# Nanobody design against a PRC-barrel domain-containing protein

The target is a PRC-barrel domain-containing protein from unclassified Candidatus Epulonipiscium.

Target sequence (possibly a single domain): MRMGSMHRKEVINILNGVKLGYICDAEVESSTGHVTALVVPGPAKVMGIFGREYEWVIPWENIRQIGKDTILVEVPDNEQPRR

Starting nanobody, numbered sequentially along the chain: QVQLVESGGGLVQAGGSLRLSCGASGTINPIISMGWYRQASGKQRELVASISDRGLTYYADSVKGRFTISRDNAKNTVYLQMNSLKPEDTAVYYCKALVDEDDDFPDYWGQGTQVTVSS

Computed backbone of the complex, before any changes:
């Protein structure tokens, strides 16, 4: 699987059914090169011109399954997006 | 075909309890998540509670502390214990299952069971 194909998949939290959106970035541990998290942007403040109020940082261990058109994640309801 | 059969609905007095059950049959594919939705007359269907195959749970704020979801993976069955019922809990309750069909994740729905809470 290529990281480029991940941007075409919709991220869905299977615990609450919420569609989080599409991946825009990844966090990587520089010493190992391992992906540690996927980043999904929150809503744009003004049509994406002025950045985002928050973003979801989804640790790799919270990715339940990567499917054809969908990435299933488990984000507990006590988790908050990063602002 | 995947079939979901709900049971346990009915009429109950406010403050009472009901236990809903939903059994899934007709598939050998993994069931990743099971849950309960409800739809009151004239309103949109809303998620009440869900449980993953790893045992992680979610509850809507309106039911936290009153409802408990549980799952018997060996029977592909999900339960909803509903305590301290209120008239606003009156709705048709639907069971849902998210199934892994070769990395495609269709939802399957039950036919629904009526829960009516009288004051």
């Amino acid at each position: 699987m290529r990281m480029g194909s991940m941007h075409r998949k919709e991220v869905i939290n299977i615990l609450n059914g919420v569609k989080l959106g599409y991946i825009c970035d990844a966090e990587v541990e520089s010493s190992t090169g391992h992906v540690t998290a996927l980043v999904v942007p929150g809503p744009a403040k003004v049509m994406g011109i002025f950045g985002r109020e928050y973003e979801w940082v989804i640790p790799w261990e919270n990715i339940r399954q990567i499917g054809k058109d969908t990435i299933l994640v488990e984000v507990p309801d006590n988790e908050q997006p990063r602002r | 075909q995947v079939q979901l059969v709900e049971s346990g609905g009915g009429l109950v007095q406010a403050g009472g309890s009901l236990r809903l059950s939903c059994g899934a049959s007709g598939t050998i594919n993994p069931i990743i998540s099971m849950g309960w939705y409800r739809q009151a007359s004239g309103k949109q269907r809303e998620l009440v509670a869900s449980i993953s195959d790893r045992g992680l749970t979610y509850y809507a704020d309106s039911v936290k502390g009153r409802f408990t979801i549980s799952r018997d993976n060996a029977k592909n069955t999900v339960y909803l214990q509903m305590n301290s019922l209120k008239p606003e809990d009156t709705a048709v309750y639907y069971c849902k299952a998210l199934v892994d069909e070769d990395d495609d994740f269709p939802d399957y729905w039950g036919q629904g069971t009526q829960v009516t809470v009288s004051s």

All structures and binding outcomes here are computed, and none is measured.

## 1. Y58S+D100W

Y58S+D100W is predicted to be neutral, so the starting nanobody remains the running best. In CDR2, Y58 lies against target L15, N16 and D77, whereas serine only hydrogen bonds to D77. In CDR3, tryptophan replaces D100's hydrogen bond to target Q65 with packing against Q65 and G67. These opposite trades may offset each other.

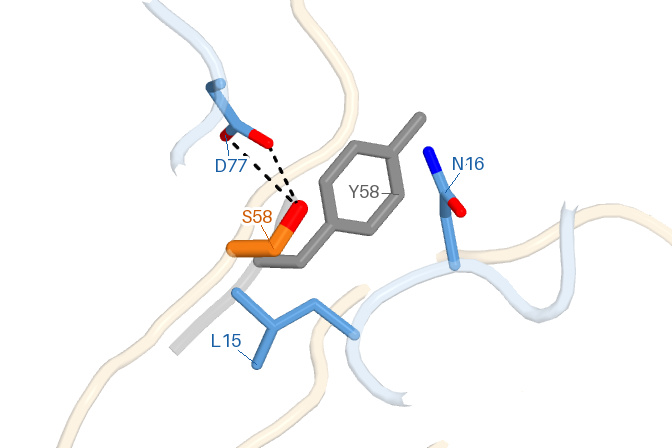
Y58S beside target L15, N16 and D77, with the old side chain gray, the new one orange and target residues blue. Only one of the repeated predictions is pictured each time, with dashes for its possible hydrogen bonds; the text counts only contacts that most of the models share.

## 2. S50L+R54F+Y58L+D100E

S50L+R54F+Y58L+D100E ranks far worse than the running best. No reliable binding pose emerges, so the new contacts are unknown. The swaps remove the hydroxyl at S50, a residue that hydrogen bonds to the backbone of target L15, and the charge R54 pairs with target E74. Either loss could matter.

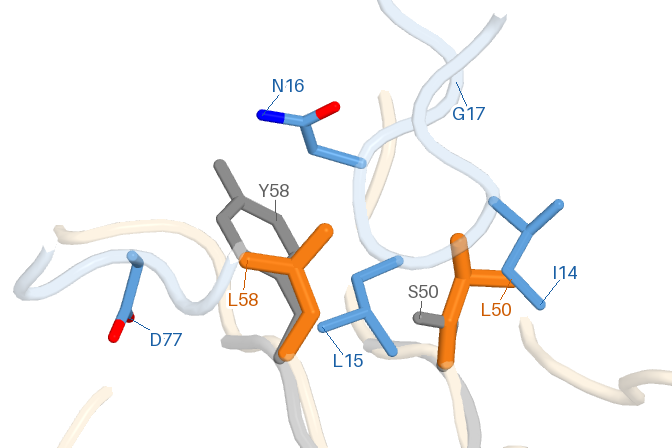
Y58L and S50L, overlaid on the earlier design's pose, with target I14, L15, N16, G17 and D77.

## 3. R54L+D100E

With R54L+D100E, predicted affinity decreases, and the binder's placement is again uncertain. Leucine cannot reproduce R54's salt bridge to target E74, and glutamate lengthens the side chain that reaches target Q65. The pair is unfavorable even with binder S50 and Y58 intact.

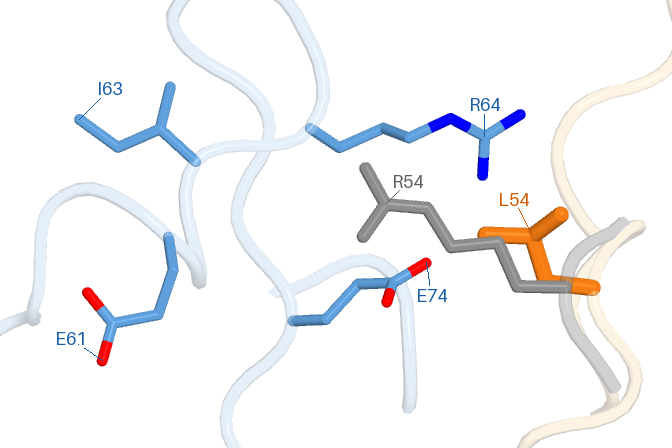
R54L with target E61, I63, R64 and E74.

## 4. I32L+D100S

I32L+D100S is predicted to bind better and becomes the running best. CDR1 residue 32 moves its packing from target R64 to Q65, while S100 only grazes Q65, to which aspartate was hydrogen bonded. Binder S33 and R54 gain hydrogen bonds to the backbones of target I14 and E61, respectively. The benefit may come from the loops settling differently, with neither swap separately responsible on this evidence.

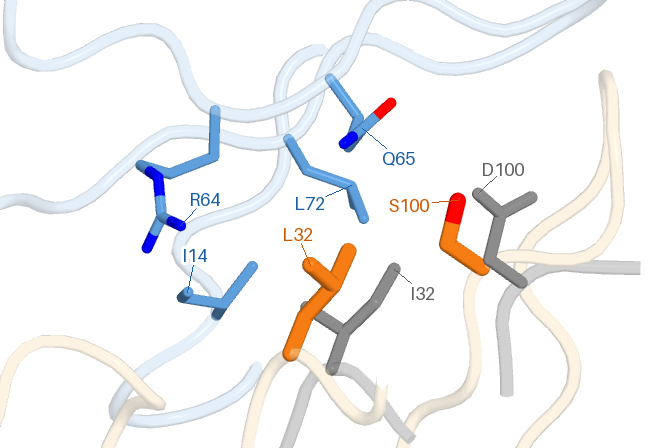
I32L and D100S with target I14, R64, Q65 and L72.

## 5. Y58L+L98M

Y58L+L98M comes out level in the prediction and is not carried forward. Leucine covers the same target residues as Y58 (L15, N16 and D77), and methionine takes over L98's contact with target I14 in CDR3. Both positions appear to accept another hydrophobic side chain. Framework Y37 gains a hydrogen bond to the target N16 backbone, while binder D103 loses its backbone bond to target K68.

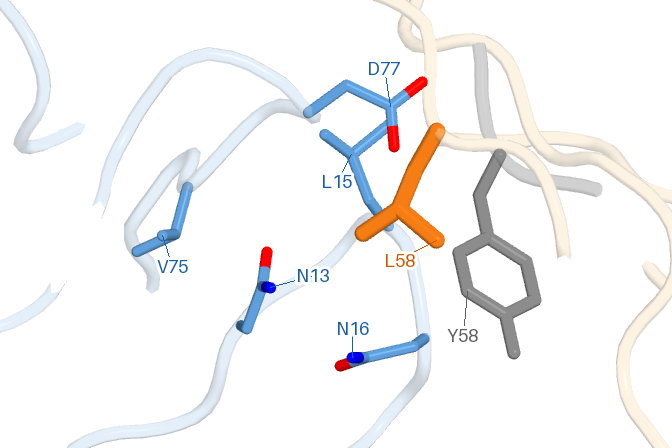
Y58L with target N13, L15, N16, V75 and D77.

## 6. D53Y+R54K+L98V+D103Q

D53Y+R54K+L98V+D103Q is predicted to be deleterious. Tyrosine rests against target R64 but gives up D53's salt bridge to it. K54 stays near that same positive charge while losing arginine's salt bridge to target E74 and hydrogen bond to the E61 backbone. V98 still touches target I14, and Q103 keeps the backbone bond to target K68, so the CDR2 losses are the likelier cause.

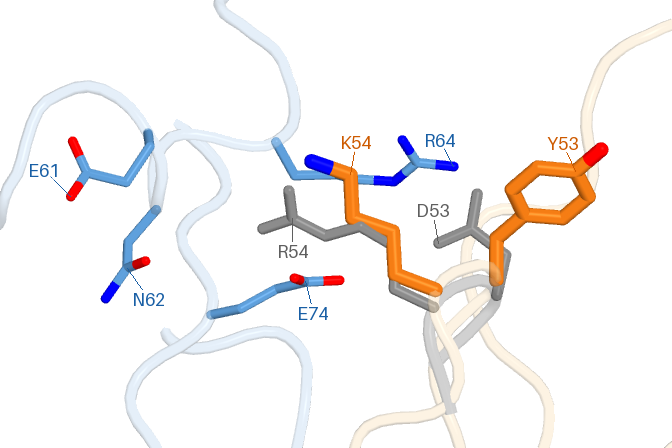
R54K and D53Y with target E61, N62, R64 and E74.

## 7. T57I+Y58R

T57I+Y58R ranks worse than the running best. Residue 57 has only marginal target contact as either threonine or isoleucine. R58 keeps tyrosine's packing partners and adds a salt bridge to target D77. The contacts do not explain the decline, but they show that adding a charge pair does not guarantee a better prediction.

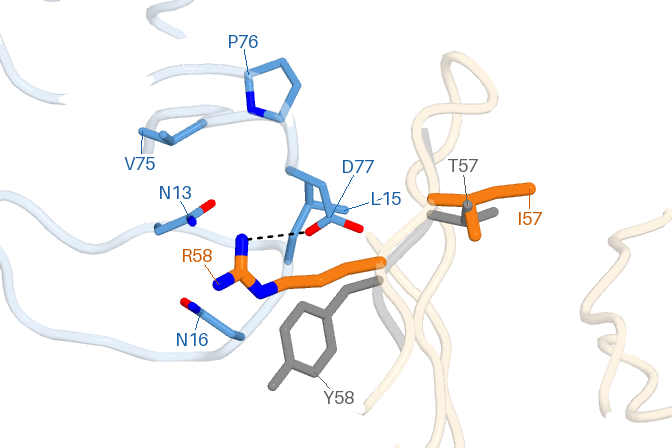
Y58R and T57I with target N13, L15, N16, V75, P76 and D77.

## 8. Y58F+F105Y

Predicted affinity decreases with Y58F+F105Y. F58 retains target D77 but loses L15 and N16. In CDR3, Y105 keeps most of phenylalanine's contacts, against target Q65, G67, T70 and L72, but loses I66. The salt bridge from framework K64 to target D77 also disappears. Moving a hydroxyl from one ring to the other looks conservative, yet it seems to loosen the interface.

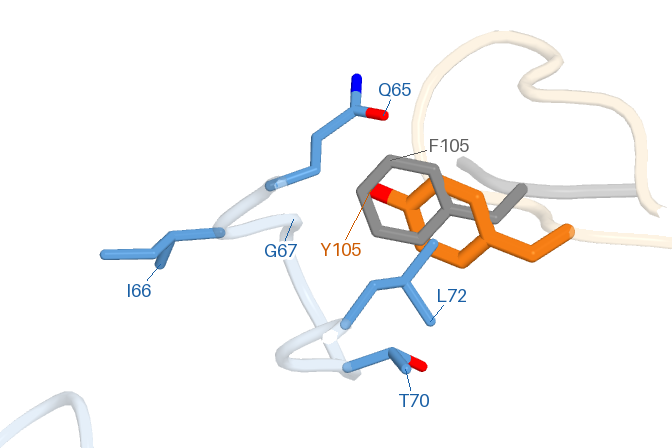
F105Y with target Q65, I66, G67, T70 and L72.

## 9. L56S+Y58L+L98M+F105Y

L56S+Y58L+L98M+F105Y comes out ahead in the prediction, and all four swaps enter the running best. S56 trades leucine's packing on target L15, E74 and P76 for a hydrogen bond to E74, a natural partner for a hydroxyl. Binder T57 gains a backbone bond to target D77. L58 and M98 preserve their positions' contacts, while Y105 touches only target Q65 and L72. Since Y58L+L98M was neutral in design 5, the gain probably involves L56S, F105Y or their combination with that pair.

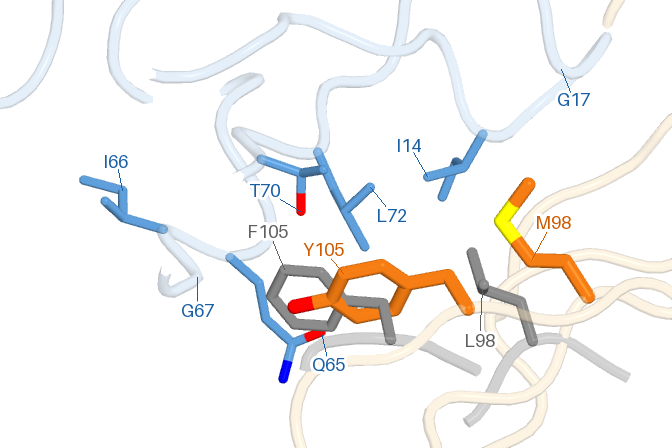
F105Y and L98M with target I14, G17, Q65, I66, G67, T70 and L72.

## 10. S33A+V99I+D102I+D103G

S33A+V99I+D102I+D103G is predicted to be neutral, leaving the running best unchanged. A33 stays against target I14 without serine's hydrogen bond to its backbone. Binder positions 99 and 102 have no lasting target contact before or after, so the added hydrophobic surface has no evident partner. G103 gives up packing against target K68, apparently at little net cost.

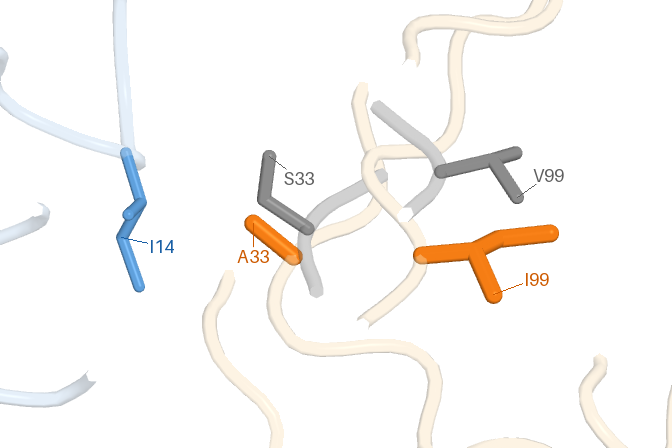
S33A and V99I with target I14.

## 11. S33A+P106A

S33A+P106A is predicted to be beneficial and becomes the running best. Alanine at 33 again keeps a nonpolar contact with target I14. Position 106 makes no persistent contact, but removing proline may let CDR3 adjust: binder D103 regains its backbone bond to target K68, and the D104 backbone now bonds to target Q65. S33A also appeared in neutral design 10, which hints at a role for P106A without isolating it.

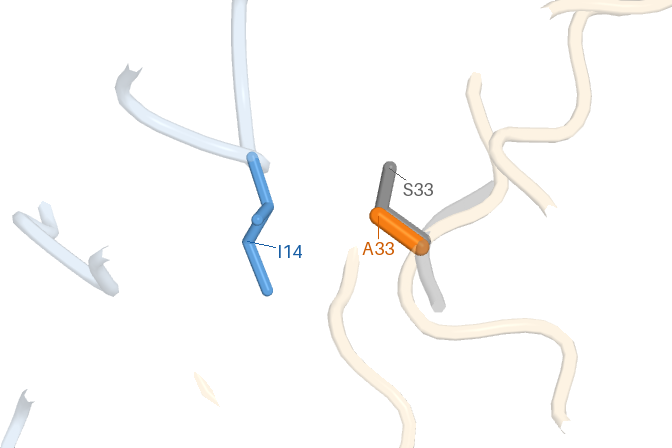
S33A beside target I14.

## 12. A33L+R54E

A33L+R54E is predicted to bind far worse. E54 turns the like-charge encounter with target R64 into a salt bridge, but it sits near acidic target E74 and loses the hydrogen bond to the E61 backbone. L33 reaches target L15 as well as I14, while binder S50 loses packing on L15, and S52 and S56 lose it on E74. Charge repulsion or the added bulk may be displacing CDR2.

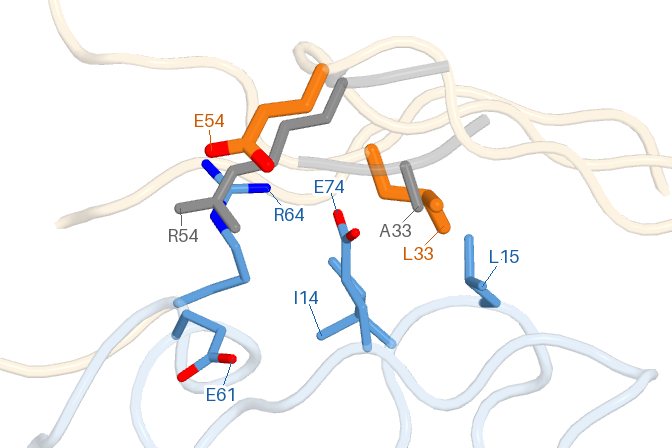
R54E and A33L with target I14, L15, E61, R64 and E74.

## 13. S50Y+S100D

S50Y+S100D falls far behind in the prediction, with no dependable pose from which to read contacts. In the running best, S50 fits against target L15 and hydrogen bonds to its backbone, while S100 now hydrogen bonds to target Q65. Aspartate at 100 allowed a defined pose in the starting nanobody, so crowding by tyrosine is the stronger suspect. Design 2 also enlarged position 50 and ranked far worse.

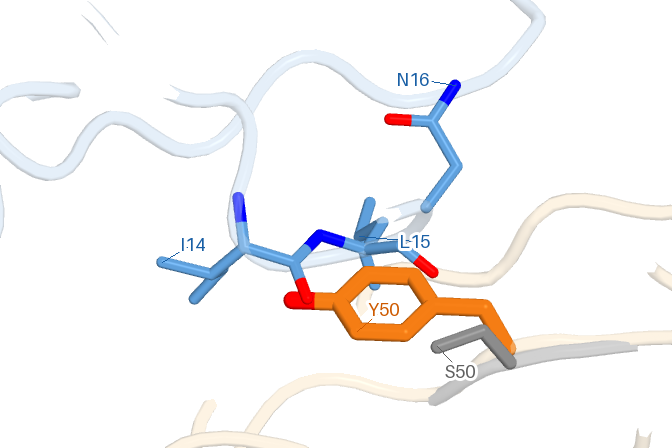
S50Y, overlaid on the earlier design's pose, with target I14, L15 and N16.

## 14. S56K+D103G

S56K+D103G ranks about the same, and the running best stands. K56 lies along target E74 and P76, but loses serine's hydrogen bond and forms no salt bridge. Binder R54 pairs with E74 instead, which may compensate. G103 keeps the backbone bond to target K68, an interaction that needs no side chain.

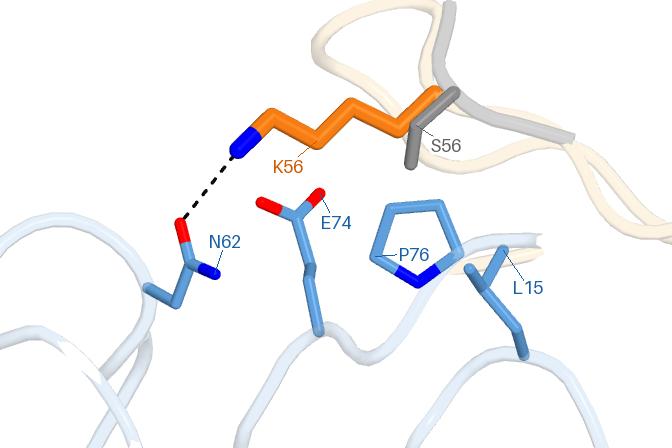
S56K with target L15, N62, E74 and P76.

## 15. S52N+Y105R

Predicted affinity decreases sharply with S52N+Y105R. N52 still hydrogen bonds to target E74 and now touches L15, but binder A33 loses target I14, and S56 loses packing on E74 and P76. The larger residue may push its neighbors away. R105 contacts target I12 and L72, as Y105 does in the running best, but brings a charge to a hydrophobic patch.

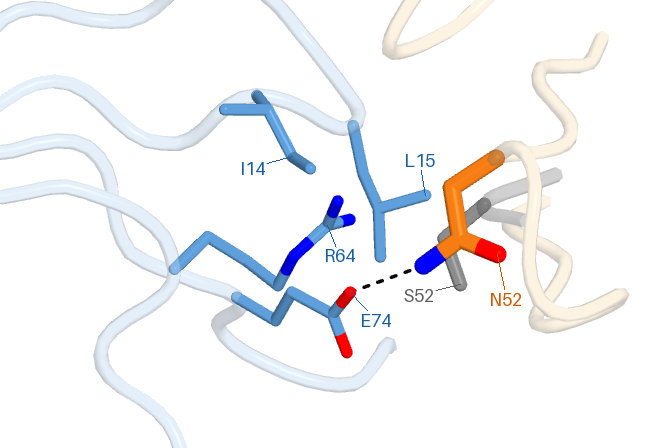
S52N with target I14, L15, R64 and E74.

## 16. S52M+S56M+Y59H+D104E

S52M+S56M+Y59H+D104E ranks far worse. Both methionines pack against target L15, but neither can replace the serine hydrogen bonds to target E74. H59 loses the backbone bond that Y59 makes to target D77. D104 nestles against the target's G67–T70 stretch and hydrogen bonds to its backbone; the longer E104 keeps only part of that fit. The lost polar contacts plausibly outweigh the added hydrophobic ones.

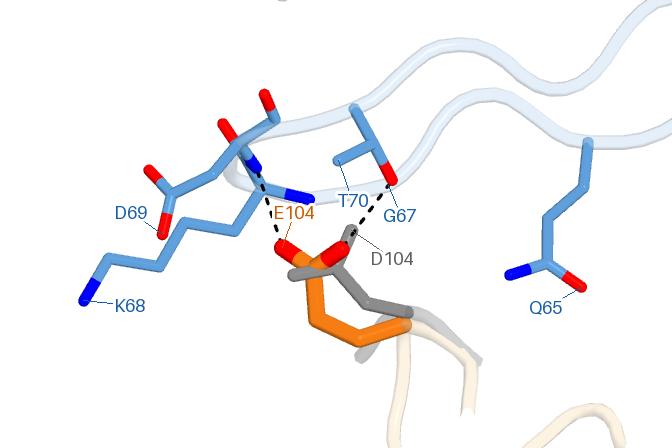
D104E with target Q65, G67, K68, D69 and T70.

## 17. I51L+R54K+L58E+S100H

I51L+R54K+L58E+S100H is predicted to be strongly deleterious. E58 loses target L15 and puts a negative charge beside target D77, and binder T57's backbone bond to D77 disappears. K54 again lacks the bond to the target E61 backbone, and H100 touches target Q65 without serine's hydrogen bond. Position 51 has little target contact either way. Repulsion at 58 is a plausible contributor among several.

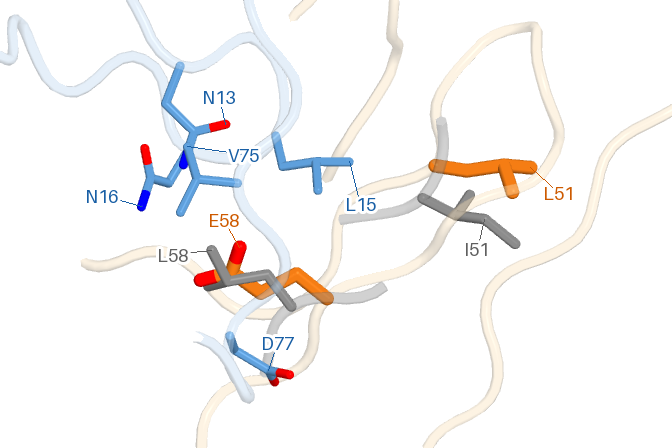
L58E and I51L with target N13, L15, N16, V75 and D77.

## 18. D53E+D103N

D53E+D103N is predicted to be neutral and is not kept. E53 loses aspartate's salt bridge to target R64, while binder R54 gains one to target E74. N103 retains the backbone bond to target K68. The bridge at 53 therefore seems dispensable, at least when another charge pair forms.

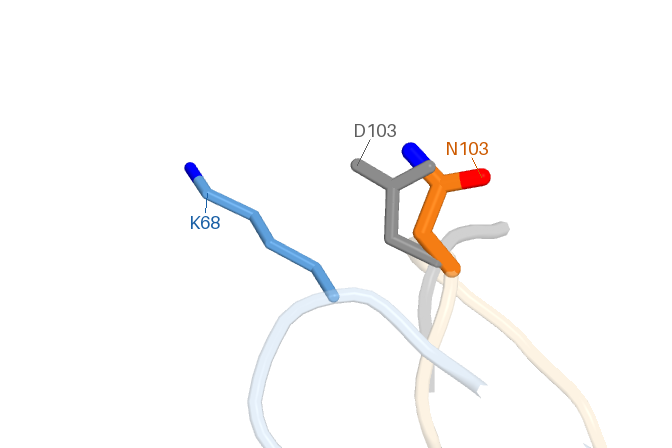
D103N beside target K68.

## The best design

Design 11 is the best overall, carrying I32L+S33A+L56S+Y58L+L98M+D100S+F105Y+P106A. It is predicted to bind far better than the starting nanobody, with moderate confidence in the modelled interface.

Final sequence: QVQLVESGGGLVQAGGSLRLSCGASGTINPILAMGWYRQASGKQRELVASISDRGSTLYADSVKGRFTISRDNAKNTVYLQMNSLKPEDTAVYYCKAMVSEDDDYADYWGQGTQVTVSS

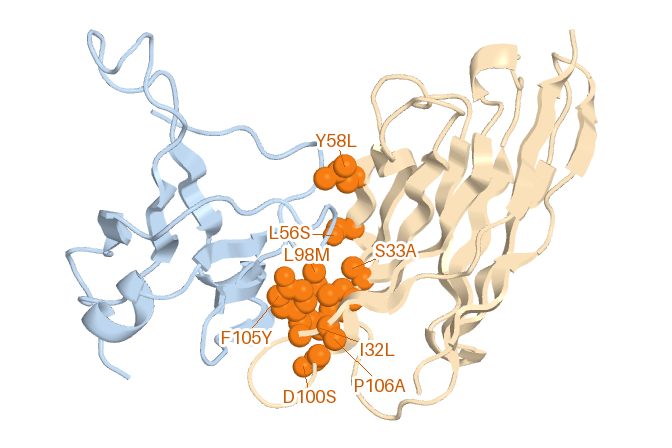
The whole final complex, with the target pale blue, the binder pale orange and side chains that differ from the start as orange spheres.

## What this target wants from a binder

The predictions favor a close fit around target I14, L15 and N16, with polar partners for the neighboring charged residues and exposed backbone. Every swap was tested in company, so preferences at single positions are inferences.

In CDR2, they favor serine at 50, against target L15, and at 52, hydrogen bonded to target E74. Serine also suits 56, though lysine appears tolerated. Arginine is preferred at 54, where it reaches the target's E61 backbone or E74; every design replacing it ranks worse. Leucine or tyrosine at 58 covers target L15 and N16. The backbone at binder 57 and 59 and framework K64 hold target D77, while framework Y37 and L47 meet N16.

In CDR1 and CDR3, the predictions favor a small residue at 33 and leucine or methionine at 98 against target I14. They also favor serine at 100 near target Q65, aspartate at 104 along target G67–T70, and an aromatic ring at 105 against target L72. Binder 103 bonds through its backbone and accepts glycine or asparagine. Alanine at 106 may help indirectly.

The changes to avoid, according to the predictions, are extra bulk at binder 50 or 52, loss of R54, and probably leucine at 33, a charge at 58 or arginine at 105. Designs that add a salt bridge or hydrophobic contact while losing the existing hydrogen bonds tend to rank no better, and often worse.